An aspartate sits on a β-strand of Imm1, an immunity protein from Micromonosporaceae, with aromatic side chains and a methionine nearby. Its carboxylate can accept several hydrogen bonds at once, and it lies within the site addressed by the nanobody followed here.

Target sequence: MVGDGVREIHGLPDDMYGHVVETDGAVVQFMLGGGQEPETVDNVDAHIYLDDGAHRYATFFTLDAVREILNKDARTGETGGGRYFWCSDQVIVPEPGVAAMVAAVDEMIRSGDIEVMCSRIEAPEEDGTA

Starting nanobody: QVQLQESGGGLVQAGGSLRLSCAAAGRTSSIKIVGWFRQAPGKEREFVGTMNRQSRNAYYADSVKGRFIISRDNAKNTVYLQMNSLKPEDTAVYYCAATDSFLFSPSEDLYWGQGTQVTVSS

In silico complex, binder last:
């Protein structure tokens, strides 16, 4: 039996857990770590499983989370002491918590932006090409 | 083209701590996810935790949440697994693994280390 917030979807691995949210167009699996809560998380990776079978990846940040990364790099010397922040699949949201991130996913699906802004994870086979 | 080497394993009493290291060498710039698996005798290899190299996010299996912490030192191309409050059930060979994709699973084509033994005595 699948637990609350988790359901089996075609292609979703059975042993993959996390905080799962269903939307009208997708299932979003947030990869919450220790000490992170859905209501307050401000830097989190997500798998996005679209209704058409496409699988996308995004990394959500607030501006404060990005600033904290730059501040840490200044202390440790990474990125030349905080000279830049770079994350290829970043989506910046205005407030912490998965609710704002899901709202962003919903808008990216509605607008079509998701097809260019979040990396596609390729299914290994049945390419449906054509 | 990526070589991973674990270290830091050993024997520890229940309740103790160990820190494992995973040093990466070779063409490491494309690596997106680094993480840990473990395998106890007679069991299948079990996911322990991952870290996204760009975001610094870490995700853990439920069995180790709150006790294990993944961290990194990019200047040394090294990822660490800090294991606290160890239990006899944590006894296993621990493997570091890495991938240049976002799929972190034993069924994927991961780069693997040799493994390091952790034994937790009661």

All structures and binding effects below are inferred by computation, not observed. Residues are numbered sequentially along each chain, not by an antibody scheme.

That aspartate is the target's D45, and at the start it takes hydrogen bonds from N52, S55 and N57 in the binder's CDR2. The binder's Q54 bonds to target S88, its R56 and R72 meet target acids, and its CDR3 lies against target Y57 and I121. Each round applies swaps to the parent, the best design so far.

## Round 1: positions 58 and 102

A58→Y/F102→I is predicted to weaken binding sharply. The variant cannot be placed reliably on the target. In the parent, A58 only grazes target G33, while the ring of F102 rests against target Y57, D89, S119 and I121. Losing that flat surface may be costly, though added bulk at 58 could also be responsible.

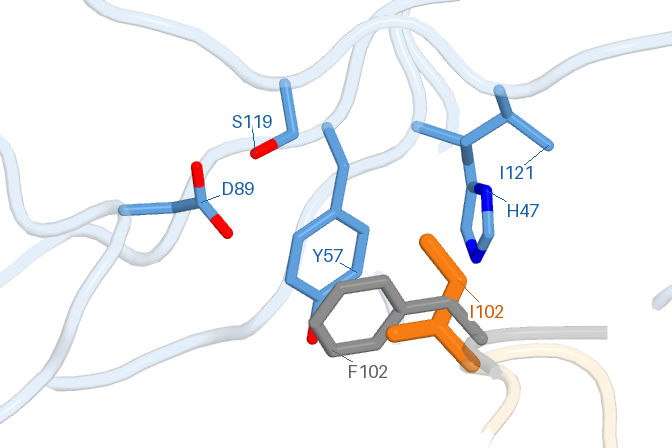
F102→I near target Y57, D89 and I121, with the old side chain gray, the new one orange and target residues blue. Each close-up shows one of several predicted models, with close polar atoms joined by dashes; only those that persist from model to model count as bonds in the text.

## Round 2: positions 52, 57 and 59

The N52→R/N57→S/Y59→T variant probably binds far less strongly, according to the prediction. No dependable pose emerges. The swaps replace two amides that bond to target D45 and remove a ring lying on target M31 and L32, so the cause cannot be singled out.

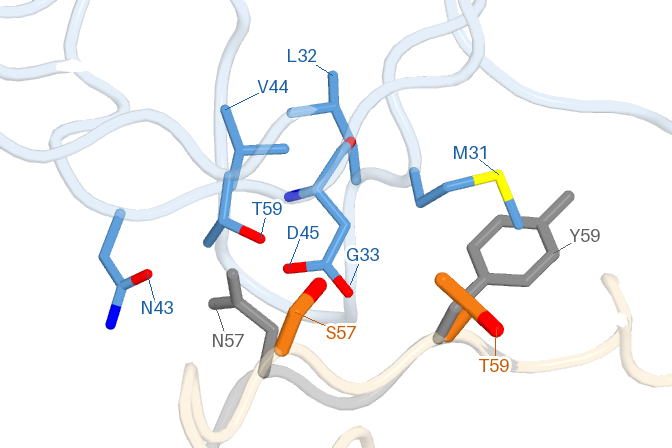
Y59→T/N57→S laid onto the parent's pose, near target M31, N43 and D45.

## Round 3: positions 54, 57 and 59

Q54→D/N57→R/Y59→F is expected to make the binder much looser than the parent. Its placement is uncertain. Q54 bonds to both the side chain and backbone of target S88, and a shorter aspartate would bring negative charge toward an acidic surface. Arginine may also be too long to reproduce N57's bonds to target N43 and D45.

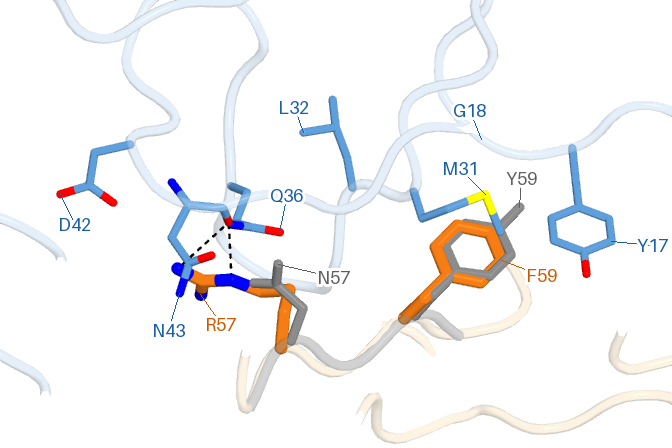
Y59→F/N57→R near target Y17, M31 and N43.

## Round 4: positions 33 and 59

I33→M/Y59→F improves predicted binding. Residue 33, in CDR1, only brushes target Y57 before and after. The ring at 59 keeps target M31 and trades L32 for Y17 and D45. That seating may explain the gain, although neither swap is tested alone. Both pass into the new parent.

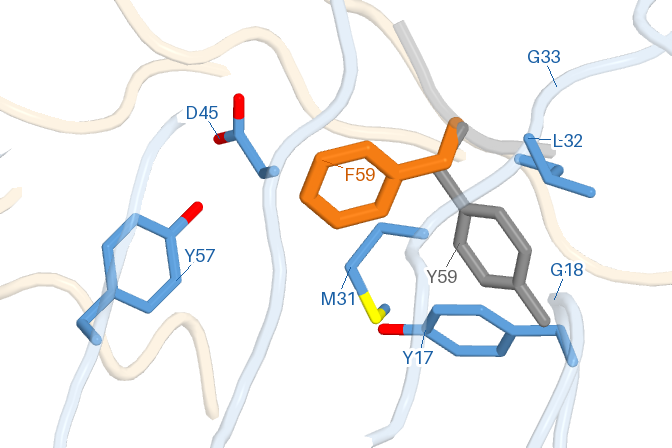
Y59→F among target Y17, M31 and D45.

## Round 5: positions 33, 57 and 103

The M33→W/N57→Q/L103→N variant is expected to bind far less strongly. No convincing complex forms in the model. Glutamine holds its amide one carbon farther out than N57, which bonds to target N43 and D45. Meanwhile, tryptophan adds bulk and a polar group replaces the leucine against target I121. Any of these could contribute.

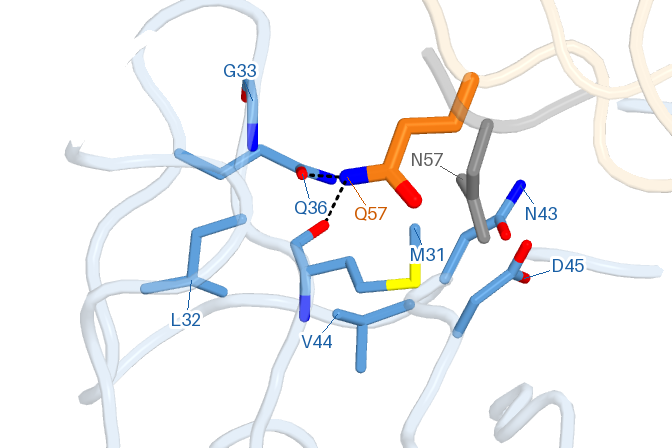
N57→Q near target N43, V44 and D45.

## Round 6: positions 55, 102 and 108

S55→N/F102→Y/E108→A is predicted to leave the binder looser than the parent. N55 keeps serine's bonds and adds one to target N43, Y102 bonds to target S88 and D89, and A108 loses a faint touch on target P124. However, the binder's N57 loses side-chain bonds to N43 and D45. The larger residue at 55 may be displacing its neighbour.

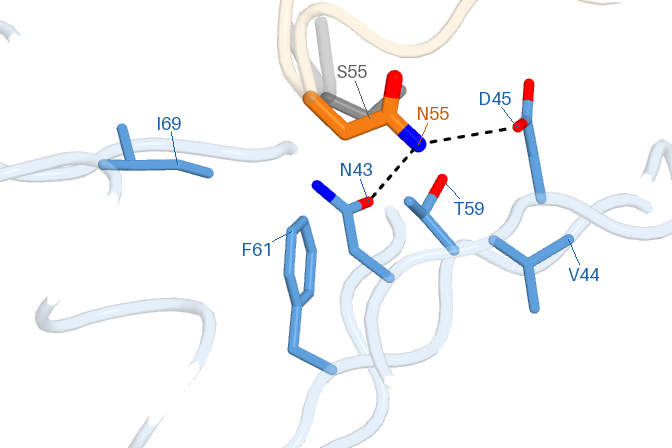
S55→N beside target N43, D45 and F61.

## Round 7: positions 33, 52 and 57

M33→G/N52→D/N57→T greatly weakens computed binding. The pose is left unresolved. N52→D turns a hydrogen-bond donor to target D45 into a like charge, a plausible source of repulsion. The loss of N57's amide and the added flexibility of glycine at 33 may compound it.

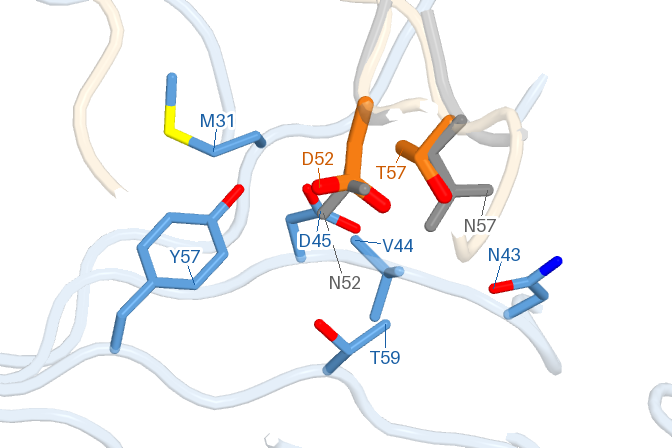
N57→T/N52→D laid onto the parent's pose, near target N43, D45 and Y57.

## Round 8: positions 57, 59 and 103

The N57→G/F59→W/L103→T variant is predicted to bind about as strongly as the parent, which is retained. W59 covers the same target residues as phenylalanine: Y17, M31 and D45. G57 gives up the bonds to target N43 and D45, and T103 only skims target H55 and I121. N57 is therefore dispensable in this combination, though the contacts do not show what offsets its loss.

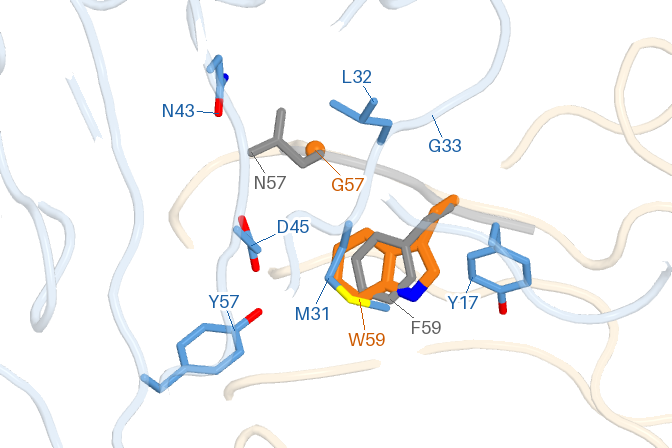
F59→W/N57→G near target Y17, M31, N43 and D45.

## Round 9: positions 33, 59 and 102

M33→G/F59→L/F102→L is expected to make a much looser binder. No trustworthy pose is found. Two rings go at once, one facing target Y17 and M31, the other target Y57 and D89. Leucine is hydrophobic but lacks their broad, flat faces, so shape may matter here, although G33 clouds the comparison.

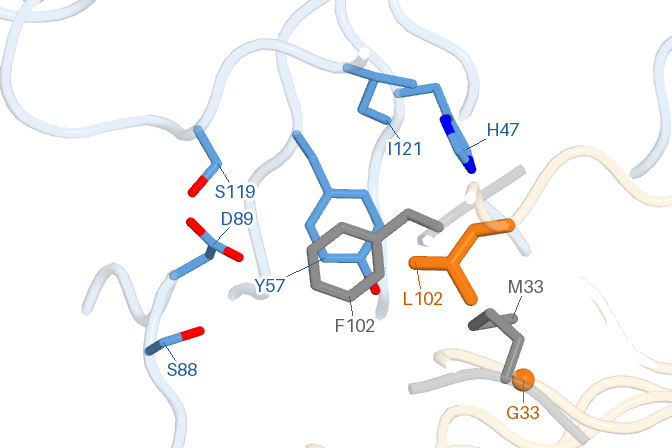
F102→L/M33→G near target Y57, D89 and I121.

## Round 10: positions 58, 59 and 102

A58→L/F59→Y/F102→W is predicted to improve binding. Y59 keeps phenylalanine's contacts, reaches target L12 and bonds to target D45. W102 stays against target Y57, exchanges S119 for I121 and bonds to D89. L58 has no lasting contact. The binder's N52 gains a bond to target Y57, while its N57 loses one to the backbone of target N43. Rings carrying a donor seem to suit these two acids, and all three swaps are kept.

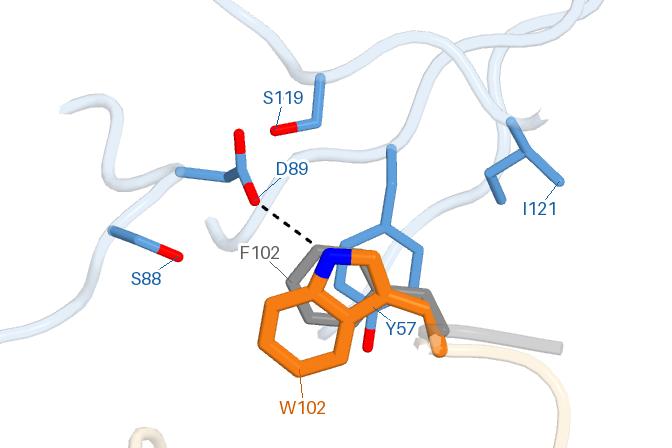
F102→W near target Y57, D89 and I121.

## Round 11: positions 52, 59 and 103

The N52→D/Y59→V/L103→Y variant is computed to bind far less strongly. It has no reliable placement. A carboxylate again replaces the amide beside target D45, and valine offers neither the ring nor the hydroxyl of Y59. The effect of a larger residue against target I121 cannot be separated from these.

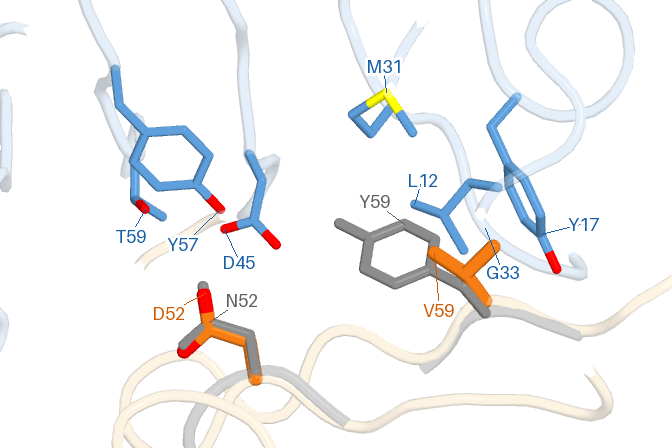
Y59→V/N52→D laid onto the parent's pose, near target Y17, M31 and D45.

## Round 12: positions 55 and 59

S55→N/Y59→L is predicted to loosen the binder greatly relative to the parent. The model cannot settle on a complex. Both original residues bond to target D45, and Y59 also spans target L12, Y17 and M31. Each swap has already appeared in a poorer variant, so either or both may be at fault.

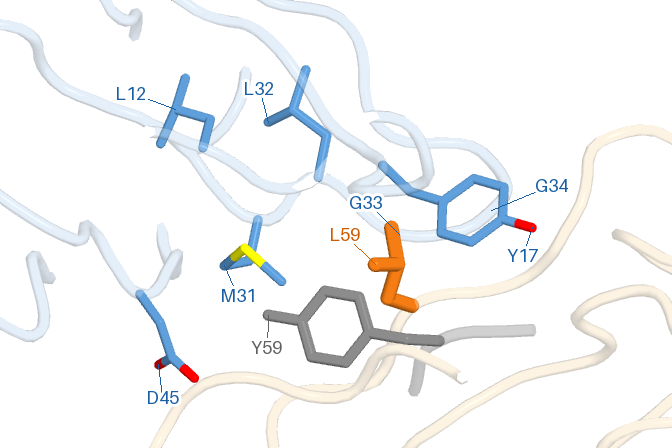
Y59→L near target L12, Y17, M31 and D45.

## Round 13: positions 103 and 108

L103→I/E108→Y improves modelled binding. Isoleucine keeps leucine's contact with target I121, while Y108 lies against target P124, which glutamate scarcely reached. Aromatic rings fit well against proline, and removing an acid near target E122 and E125 may also help. The pair is carried forward.

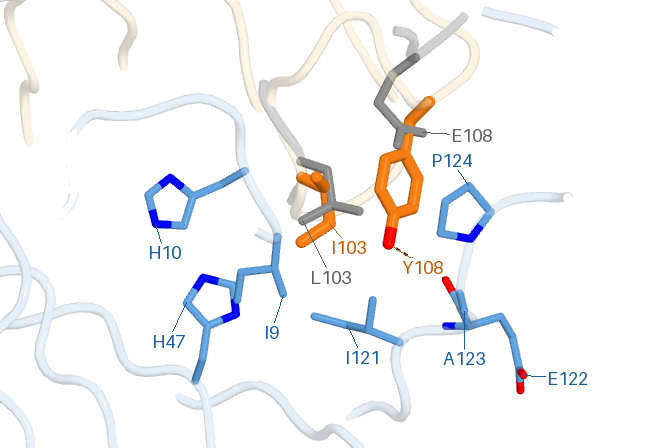
L103→I/E108→Y near target I121, E122 and P124.

## Round 14: positions 102, 108 and 109

The W102→F/Y108→R/D109→E variant is expected to bind about as strongly, and the parent stays. F102 still meets target Y57 and D89, but loses the hydrogen bond and the contact with I121. R108 holds target P124 and bonds to the backbone of E122, while residue 109 remains out of steady contact. The binder's F104 adds a backbone bond to target G11 and its F37 reaches target P13, so gains and losses may cancel.

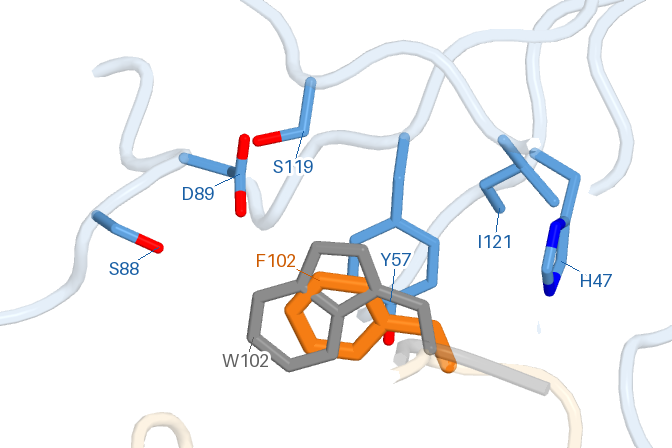
W102→F near target Y57, D89 and I121.

## Round 15: positions 52, 59 and 105

N52→S/Y59→W/S105→G makes the binder looser than the parent in the prediction. The pose shifts. S52 keeps a bond to target D45 but none to Y57. W59 leaves target Y17 and D45 for M16, L32 and G33, and G105 nearly loses target H10. Despite some new contacts, the binder's R56 loses both salt bridges and its N57 the bond to D45. Since W59 was tolerated earlier, the combination may be what unseats the loop.

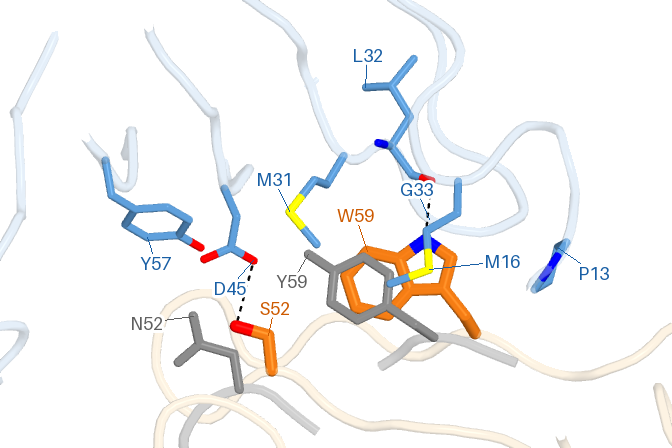
Y59→W/N52→S near target M16, M31, L32 and D45.

## Round 16: positions 102, 104 and 106

W102→Y/F104→L/P106→E is predicted to improve binding. Y102 preserves tryptophan's contacts, including the bond to target D89. Where F104 only brushed target H10 and G11, L104 bonds to H10 through its backbone, and the binder's T50 and Y59 now touch that histidine too. Residue 106 makes no steady contact in either form. The gain may come from CDR3 settling around H10, and all three swaps are kept.

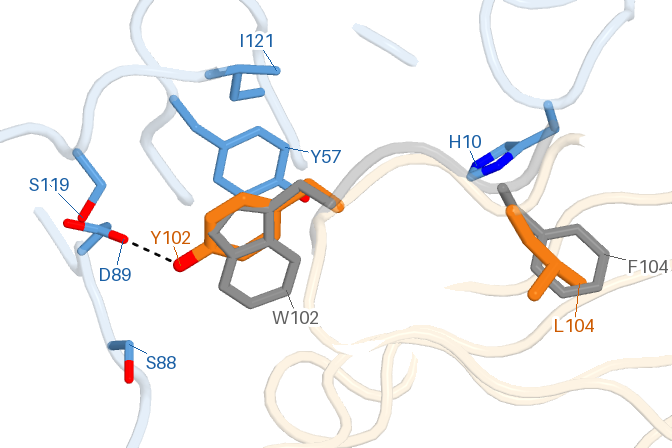
W102→Y/F104→L near target H10, Y57 and D89.

## Round 17: positions 56, 104 and 105

The R56→I/L104→Y/S105→T variant is expected to bind far less strongly. Its pose is undetermined. Isoleucine cannot replace R56's salt bridges to D73 and E78 in and beside a target helix. That loss is a plausible cause, but the other swaps also enlarge two residues that meet target H10.

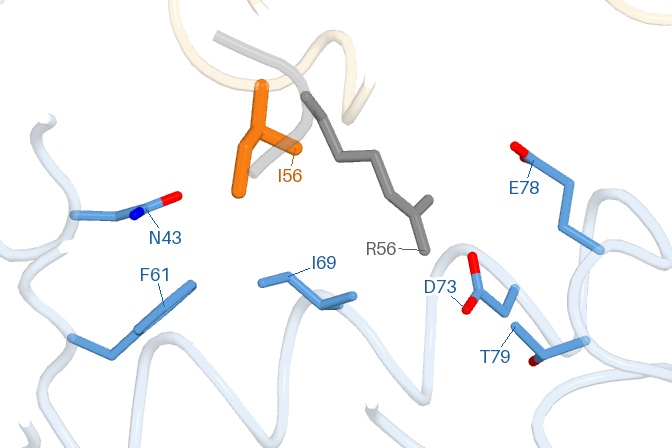
R56→I near target I69, D73 and E78.

## What the target asks of a binder

The best design comes from round 16 and is predicted to bind far better than the start, with a confidently modelled interface. It differs by I33→M/A58→L/F102→Y/L103→I/F104→L/P106→E/E108→Y.

Final nanobody: QVQLQESGGGLVQAGGSLRLSCAAAGRTSSIKMVGWFRQAPGKEREFVGTMNRQSRNLYYADSVKGRFIISRDNAKNTVYLQMNSLKPEDTAVYYCAATDSYILSESYDLYWGQGTQVTVSS

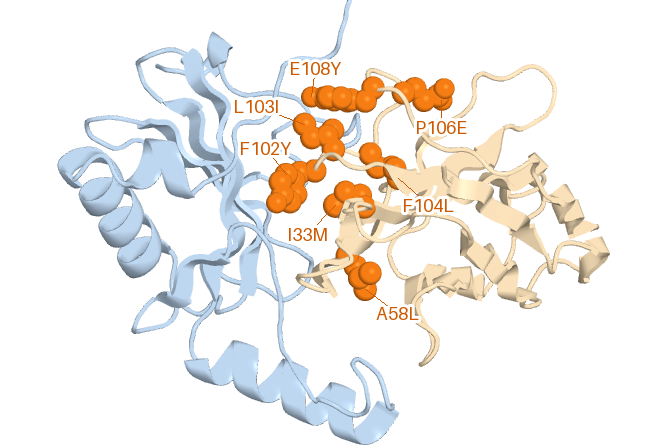
The final complex, with the target pale blue, the binder pale orange and side chains that differ from the start as orange spheres.

The predictions favor neutral hydrogen-bond donors around target D45: the binder's N52, S55, N57 and Y59, although N57 is spared in one combination. They also favor keeping Q54 against target S88, and R56 and R72 against the acidic patch of target D73 and E78.

Binder positions 59 and 102 appear to need aromatic rings, the first over target Y17 and M31, the second against target Y57. The best design uses tyrosine at both, each bonding to an aspartate. It also has a hydrophobic residue at 103, now against target H47, and a long or aromatic side chain appears to suit 108, against target P124. Binder residues 33, 47, 50, 104 and 105 help enclose target H10.

The predictions disfavor non-aromatic residues at 59 or 102, charge at 52, a larger residue at 55 and loss of the arginine at 56. These warnings all rest on swaps made in groups. The binder's D109 also remains close to target E125, a like-charge pairing whose removal is untested.